# Mutating a nanobody against TsaB

The target is TsaB from Lactobacillaceae, the type 1 dimerization subunit of the tRNA (adenosine(37)-N6)-threonylcarbamoyltransferase complex.

Target sequence: MKILAFDTSNQPLTVSLAEDNQVKRVFSTNEARNHSIQLLPAIQETIAAQNWTLTDIDRIIVAQGPGSFTGLRIGITVAKVLADTLKIDLVGVSSLAVLAEQVTSQGLIVPLFNARNENVFAGVYREGNNILADAHQPIANLFNWLQTYDEPIIFLGDTDVFSALITETFGARAHMLTPSESLPDGQGIVSLGIQASPVINIADFNPQYLRKTQAELNWLAAHPGEDNPENYVFEV

Starting nanobody, numbered sequentially along the chain: QVQLQESGGGLVQAGGSLRLSCAASGNSISDYFMGWYRQAPGKEREFVAAINTDGDTSYADSVKGRFTISRDNAKNTVYLQMNSLKPEDTAVYYCASIVKGYWGQGTQVTVSS

Predicted structure:
């Protein structure tokens, strides 16, 4: 199975080529540049450097969120167009799960993104399992949940924003990966996407924002008990 | 690469003490987040104690006040002092690099009666 995987969900742009679970080539950059200009050239150059063509690809794996609204739309749109035009399998994976997959150590693995106003997008992972579902929540709620455990905690992602609060709350239990250690390695997205089922209806494939839009909040206020998390939208 | 070797395990009566050692070779562990884990027969491996690069420590609730983790970076070694041992402390004890995922082979601790 020949795989094209890419992640535009956050500041890093990552493009991976793999054969089965073996990464053959990775392009990665952490520049604060426009992903809409860079993604297709990066895909074309990465494929050409491997001496592949787009028609060689059997599966596209894309980071589906959470992440930046603009970055996710770019990645998801490109993935949908390629999959539909070339009749290729399409798989979406959690952007938080991608980060957690590249950590091979022990303890509680906590990928997190800054969601502003002391909120995070985060989940908790342990030995390859998601033991607290990915969610948008106040960081205090995540920390209260983590305090019910006594294990070491490995934080990664937007750790710089929360470093003082993490240290104050957890002390010696916490280890924070640096920004360079938190960069996607191109292998985690492949490993996750191989295990996932292909999208049945490409038209219904959308970003996973995890945050409700103002329109959704207004609708829920008028219709209590009818929450649908698939309609969440995140502003960057 | 880092190789970890535990020693100091054995049979001890309840209320007794043991000191475990974890000798590292191949590279310095002075910059590593280090810890001890244990596994009793038929149970999952569980956390015991950790020590960060600054020497600050954390402990599982079940061992707080009884166990002390320490490190000697000059000897490239991590220690676990175990006092007031209970039969429930019977397990294979493993030294680990928590972030890098290196593991020792383990040393048996058996606490009788």
């Amino acid at each position: 199975m020949k795989i094209l995987a890419f992640d535009t969900s956050n500041q890093p742009l990552t493009v991976s080529l793999a054969e089965d679970n073996q990464v053959k080539r990775v392009f990665s950059t952490n520049e604060a540049r426009n992903h809409s200009i860079q993604l297709l050239p990066a895909i074309q150059e990465t494929i050409a450097a491997q001496n592949w063509t787009l028609t060689d690809i059997d599966r596209i794996i894309v980071a589906q969120g959470p992440g930046s609204f603009t970055g996710l739309r770019i990645g998801i749109t490109v993935a949908k167009v390629l999959a539909d035009t070339l009749k290729i399998d399409l798989v979406g994976v959690s952007s938080l799960a991608v980060l957690a997959e590249q950590v091979t150590s022990q303890g509680l693995i906590v990928p997190l993104f800054n969601a502003r106003n002391e909120n995070v997008f985060a989940g908790v992972y342990r030995e390859g399992n998601n033991i607290l579902a990915d969610a948008h929540q106040p960081i205090a709620n995540l920390f209260n949940w983590l305090q019910t455990y006594d294990e070491p905690i490995i934080f990664l992602g937007d750790t710089d924003v929360f470093s003082a609060l993490i240290t104050e709350t957890f002390g010696a239990r916490a280890h924070m990966l640096t920004p360079s250690e938190s960069l996607p390695d191109g292998q985690g997205i492949v490993s996750l996407g191989i295990q996932a089922s292909p999208v049945i209806n490409i038209a219904d494939f959308n970003p996973q924002y995890l945050r409700k839009t103002q329109a959704e909040l207004n609708w829920l206020a008028a219709h209590p008990g009818e929450d649908n998390p698939e309609n969440y939208v995140f502003e960057v | 690469q880092v190789q970890l070797q535990e020693s100091g395990g054995g049979l001890v009566q309840a209320g007794g003490s043991l000191r475990l050692s974890c000798a590292a070779s191949g590279n310095s562990i002075s910059d590593y987040f280090m810890g001890w884990y244990r596994q009793a027969p038929g149970k999952e491996r569980e956390f015991v104690a950790a020590i960060n690069t600054d020497g600050d420590t954390s402990y599982a609730d079940s061992v707080k006040g009884r166990f002390t983790i320490s490190r000697d970076n000059a000897k490239n070694t991590v220690y676990l002092q175990m006092n007031s041992l209970k039969p429930e402390d019977t397990a294979v004890y493993y030294c680990a690099s928590i972030v890098k995922g290196y593991w020792g082979q383990g040393t048996q601790v058996t606490v009788s009666s």

All structures and binding effects here are computed predictions, not measurements.

Round 1. The first mutations are F33I+D56E+I98L+V99I. The nanobody's Phe33, in CDR1, rests against target Pro152, Arg173 and His175, while Asp56 in CDR2 grazes target Ala172. In CDR3, Ile98 makes a backbone hydrogen bond to target Ser105 and leans on Pro152, and Val99 meets target His175. Under this variant, interaction with the target is predicted to be strongly disfavoured, so the starting design remains the baseline. No reliable binding pose emerges. Reshaping three packed side chains may spoil the fit, but no single mutation can be blamed.

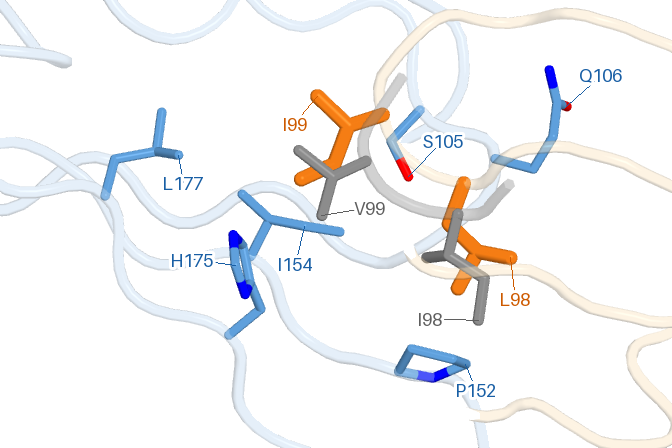
I98L and V99I near target Ser105, Pro152 and His175, with old side chains gray, new ones orange and target residues blue. Throughout, dashed lines are the polar contacts of just the one model drawn; some don't hold up in repeat predictions, and the text doesn't count them.

Round 2. F33W+V99T changes two nanobody residues that both lie against target His175. With this pair engineered in, the target is expected to find the nanobody a far looser partner, and the baseline stands. The complex has no dependable pose. Tryptophan's larger ring could be hard to accommodate, though this round cannot separate the two mutations.

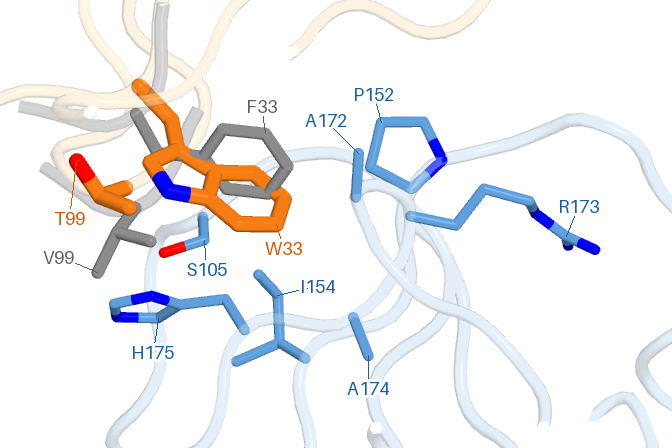
F33W and V99T beside target Pro152, Arg173 and His175.

Round 3. F33M+T57Y+S58T+K100N replaces Phe33 again, along with Ser58, which sits against target Arg173. The nanobody's Thr57 and Lys100 only brush target Ala172 and Thr104, respectively. In terms of predicted binding, this is an improvement, and it becomes the baseline. Met33 keeps the contact with target Pro152, Thr58 keeps the one with Arg173, and Tyr57 and Asn100 stay peripheral. Elsewhere, the nanobody's Gly101 gains a backbone-to-backbone hydrogen bond with target Thr104, while target Gln106 picks up packing from Ala96 and a backbone hydrogen bond from Tyr102. A better-seated CDR3 probably helps, but credit belongs to the whole set.

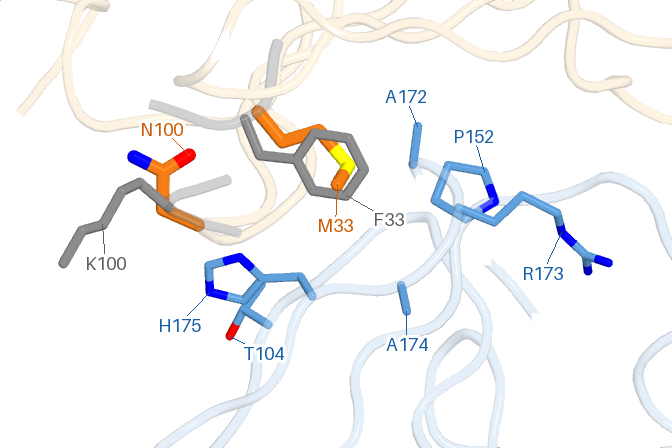
F33M and K100N with target Thr104, Pro152, Arg173 and His175.

Round 4. S97Y+I98M+G101V+Y102F alters the three CDR3 residues that hydrogen-bond to target Thr104, Ser105 and Gln106, plus Ser97, which skims target Gln106. The prediction is that this greatly weakens binding, so the baseline holds. No convincing pose is found. Added bulk at positions 97 and 101 may keep the loop's backbone from its partners.

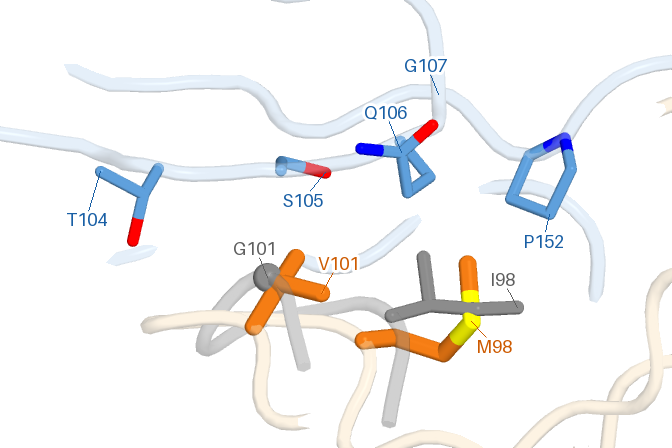
I98M and G101V alongside target Thr104, Ser105, Gln106 and Pro152.

Round 5. D56S removes a negative charge from CDR2, where Asp56 lightly touches target Ala172. Under this variant, the modelled interaction is essentially unaffected, and the baseline keeps Asp56. Serine makes the same faint contact, suggesting that the charge matters little at this edge.

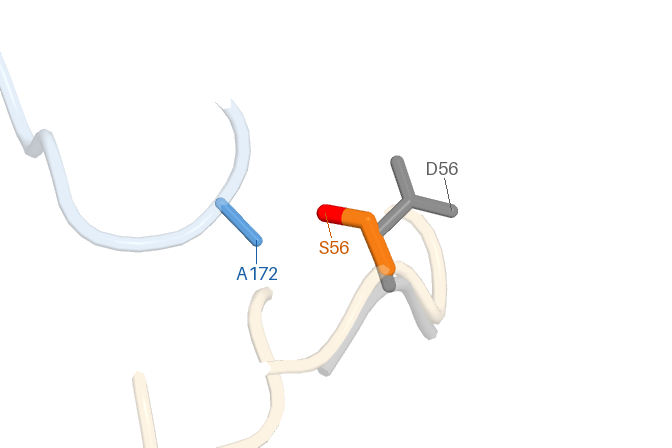
D56S next to target Ala172.

Round 6. N52Y puts an aromatic ring in place of Asn52, another CDR2 residue that only just reaches target Ala172. The target is predicted to find this nanobody a much looser partner, and the mutation is dropped. There is no trustworthy pose to inspect, but tyrosine may simply be too large here. A light contact need not mean there is spare room.

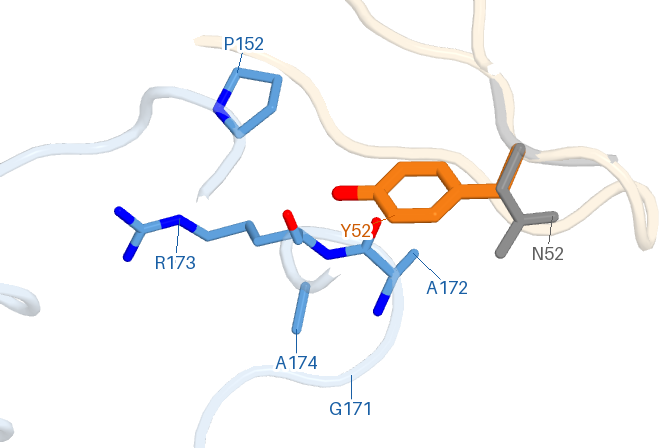
N52Y laid onto the earlier design's pose, near target Pro152, Ala172 and Arg173.

Round 7. I98M comes alone this time, at the residue that bridges target Ser105 and Pro152. For computed binding, it is neither a gain nor a loss, so Ile98 stays. Methionine preserves both contacts and adds packing against target Gln106, to no evident benefit. Either hydrophobic side chain seems adequate, which points to the other mutations, or the combination, as the trouble in round 4.

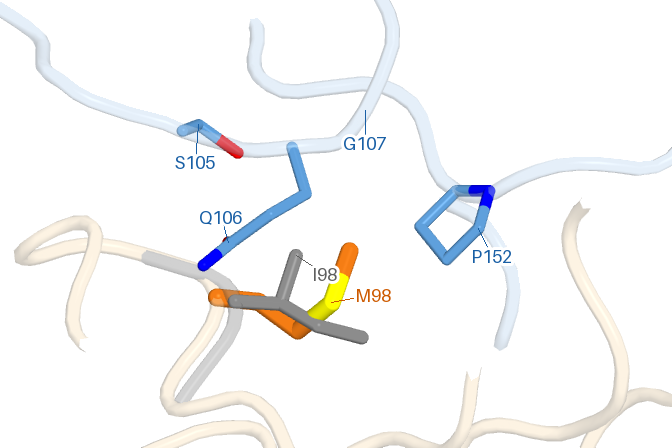
I98M among target Ser105, Gln106 and Pro152.

Round 8. A50L+A96Y enlarges two nanobody alanines: Ala50 in CDR2, in slight contact with target Pro152, and Ala96 in CDR3, tucked against target Gln106. The pair is expected to weaken binding sharply, leaving the baseline as it is. The nanobody finds no credible placement. One or both positions may need to be small to let the target come close.

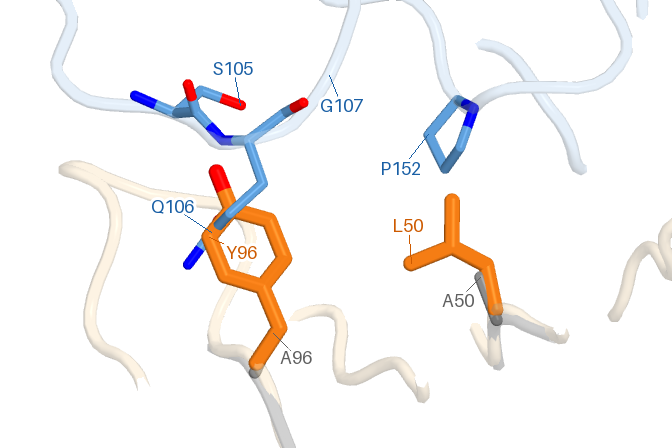
A96Y and A50L laid onto the earlier design's pose, by target Gln106 and Pro152.

Round 9. V99T swaps a methyl for a hydroxyl on the CDR3 side chain that meets target His175. Under this variant, interaction is predicted to be favoured, and Thr99 joins the baseline. It still rests on His175. Threonine keeps valine's branched shape, and its polarity may suit a histidine neighbour, though no new hydrogen bond appears to explain the gain. This makes F33W the likelier culprit in round 2, albeit in a different background.

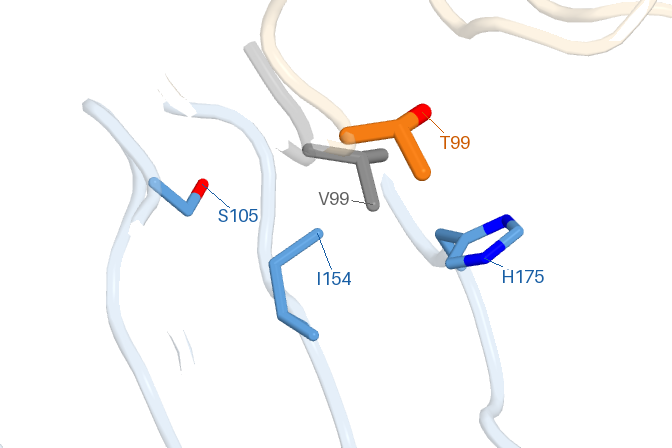
V99T with target Ser105, Ile154 and His175.

Round 10. Y59F+G101R changes Tyr59 in CDR2, which grazes target Asp150, and Gly101, whose backbone pairs with that of target Thr104. With these built in, the nanobody is modelled as a far looser partner, and neither is kept. Phe59 remains marginal, while Arg101 lies against target Thr104 without the hydrogen bond. The nanobody's Ala96 and Tyr102 lose their hold on target Gln106, and Met33 loses a contact with target His175 that the baseline has by now. Arginine's bulk plausibly displaces CDR3, although it is not tested alone.

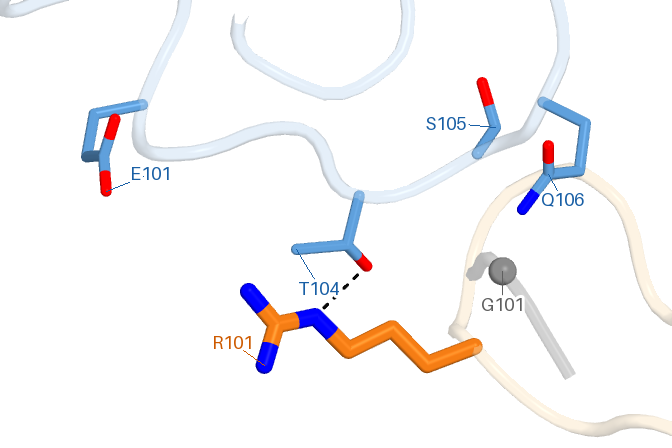
G101R near target Glu101, Thr104, Ser105 and Gln106.

Round 11. Y57F+S97A+I98Y+G101N covers two light contacts, Tyr57 with target Ala172 and Ser97 with target Gln106, and the hydrogen-bonding Ile98 and Gly101. In predicted binding, it is a large step backward, and the baseline is retained. Phe57 stays peripheral and Ala97 has no steady contact. Tyr98 presses on target Gln106 and Pro152, but the backbone bond to Ser105 passes to the nanobody's Thr99. Asn101 keeps the bond with target Thr104 and adds one to Gln106. However, target Gln106 loses Ala96 and Tyr102, and Thr58 loses the baseline's packing against target Ala172. The new bonds apparently cannot make up for a disturbed fit.

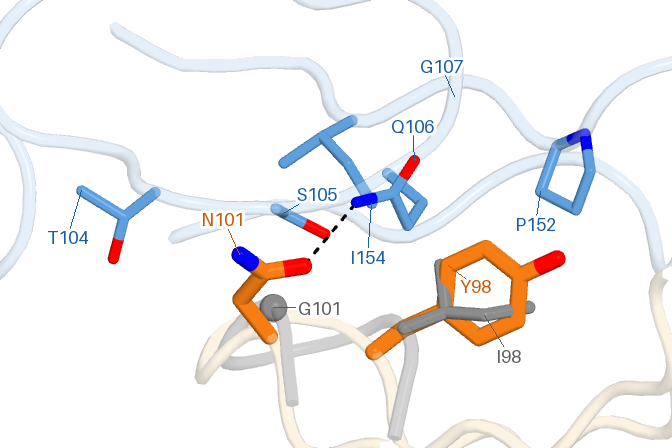
I98Y and G101N beside target Thr104, Ser105, Gln106 and Pro152.

Round 12. M33P+G101N replaces Met33, which lies across target Pro152 and His175, and Gly101, the partner of target Thr104. The expectation is that this severely weakens binding, so the baseline is unchanged. No clear pose results. Proline lacks methionine's reach and constrains the backbone, which may compound any cost of losing glycine.

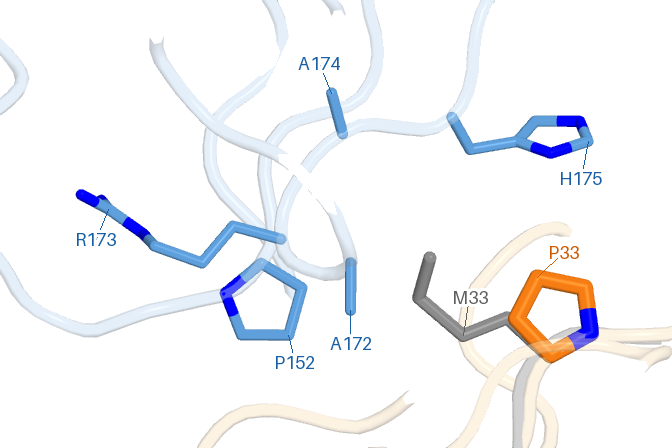
M33P laid onto the earlier design's pose, facing target Pro152, Arg173 and His175.

Round 13. N52W+T58Y+S97W+I98L introduces three aromatics and a leucine. Beforehand, Thr58 contacts target Ala172 and Arg173, Ile98 holds target Ser105 and Pro152, and Asn52 and Ser97 hardly reach the target. Under this variant, the computed interaction is heavily disfavoured, and the set is discarded. Again there is no reliable pose. Crowding is a reasonable guess, given the effect of tyrosine alone at position 52.

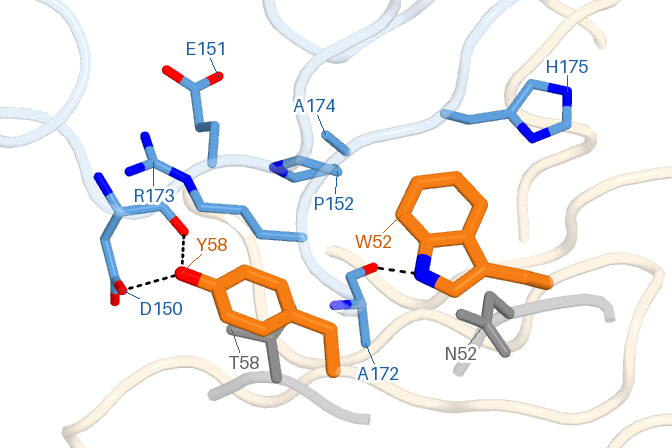
T58Y and N52W with target Pro152, Ala172 and Arg173.

Round 14. Y57A+Y102G removes two nanobody rings: Tyr57 brushes target Ala172, and Tyr102 makes a backbone hydrogen bond to target Gln106. With both mutations, the target is predicted to find the nanobody a tighter partner, making this the new baseline. Ala57 keeps its faint contact and Gly102 keeps the bond, although Ala96 no longer packs against target Gln106. Neither ring seems necessary. Glycine might let CDR3 settle more easily, but the contacts do not explain the gain or show which mutation supplies it.

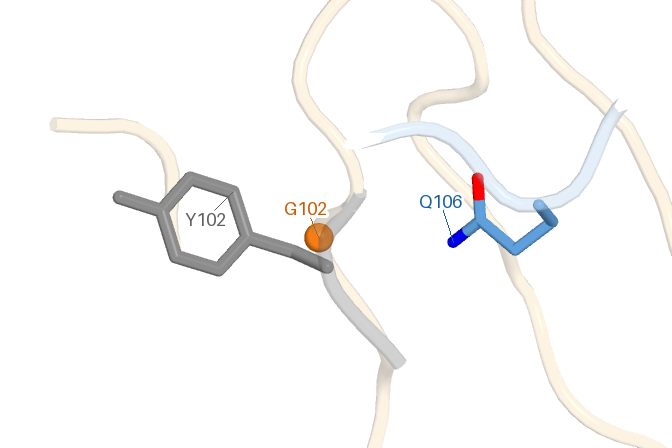
Y102G next to target Gln106.

The best design is this last baseline, carrying F33M+T57A+S58T+V99T+K100N+Y102G from rounds 3, 9 and 14. It is predicted to bind far better than the start, with a confidently modelled interface.

Final sequence: QVQLQESGGGLVQAGGSLRLSCAASGNSISDYMMGWYRQAPGKEREFVAAINTDGDATYADSVKGRFTISRDNAKNTVYLQMNSLKPEDTAVYYCASITNGGWGQGTQVTVSS

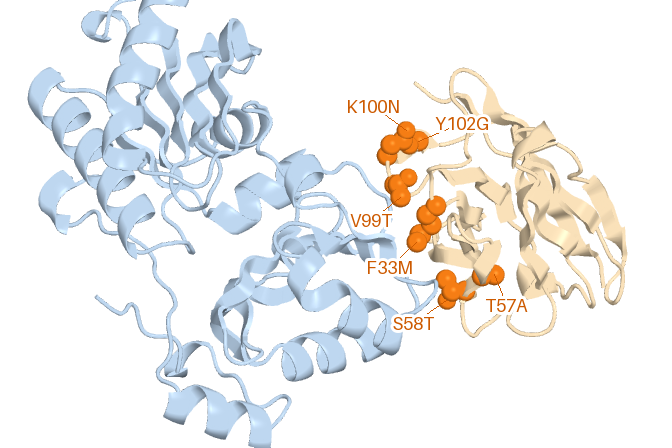
The final complex, with the target pale blue, the nanobody pale orange and side chains that differ from the start as orange spheres.

What does TsaB want from a binder? The predictions favour a CDR3 that follows the target's Thr104, Ser105 and Gln106 loop, making backbone hydrogen bonds from nanobody positions 101, 98 and 102, respectively. Glycine suits 101 and suffices at 102, while isoleucine or methionine serves at 98. Around the target's Pro152 and its Ala172 to His175 stretch, they favour moderate side chains: methionine at nanobody position 33 and threonine at 58 and 99, with only Thr99 shown to help on its own.

The unmutated framework carries the rest, with Tyr37 and Trp103 against target Gln106, and Phe47 against target Asp150, Glu151 and Pro152. The nanobody's Asp61 makes a backbone hydrogen bond to target Asp150 despite their like charges.

The predictions argue against an aromatic at nanobody position 52. Less certainly, because those mutations come in groups, they also discourage replacing Gly101, putting isoleucine, tryptophan or proline at 33, and adding large side chains at 50, 58, 96 or 97. On this surface, they favour preserving the backbone's fit over adding bulk.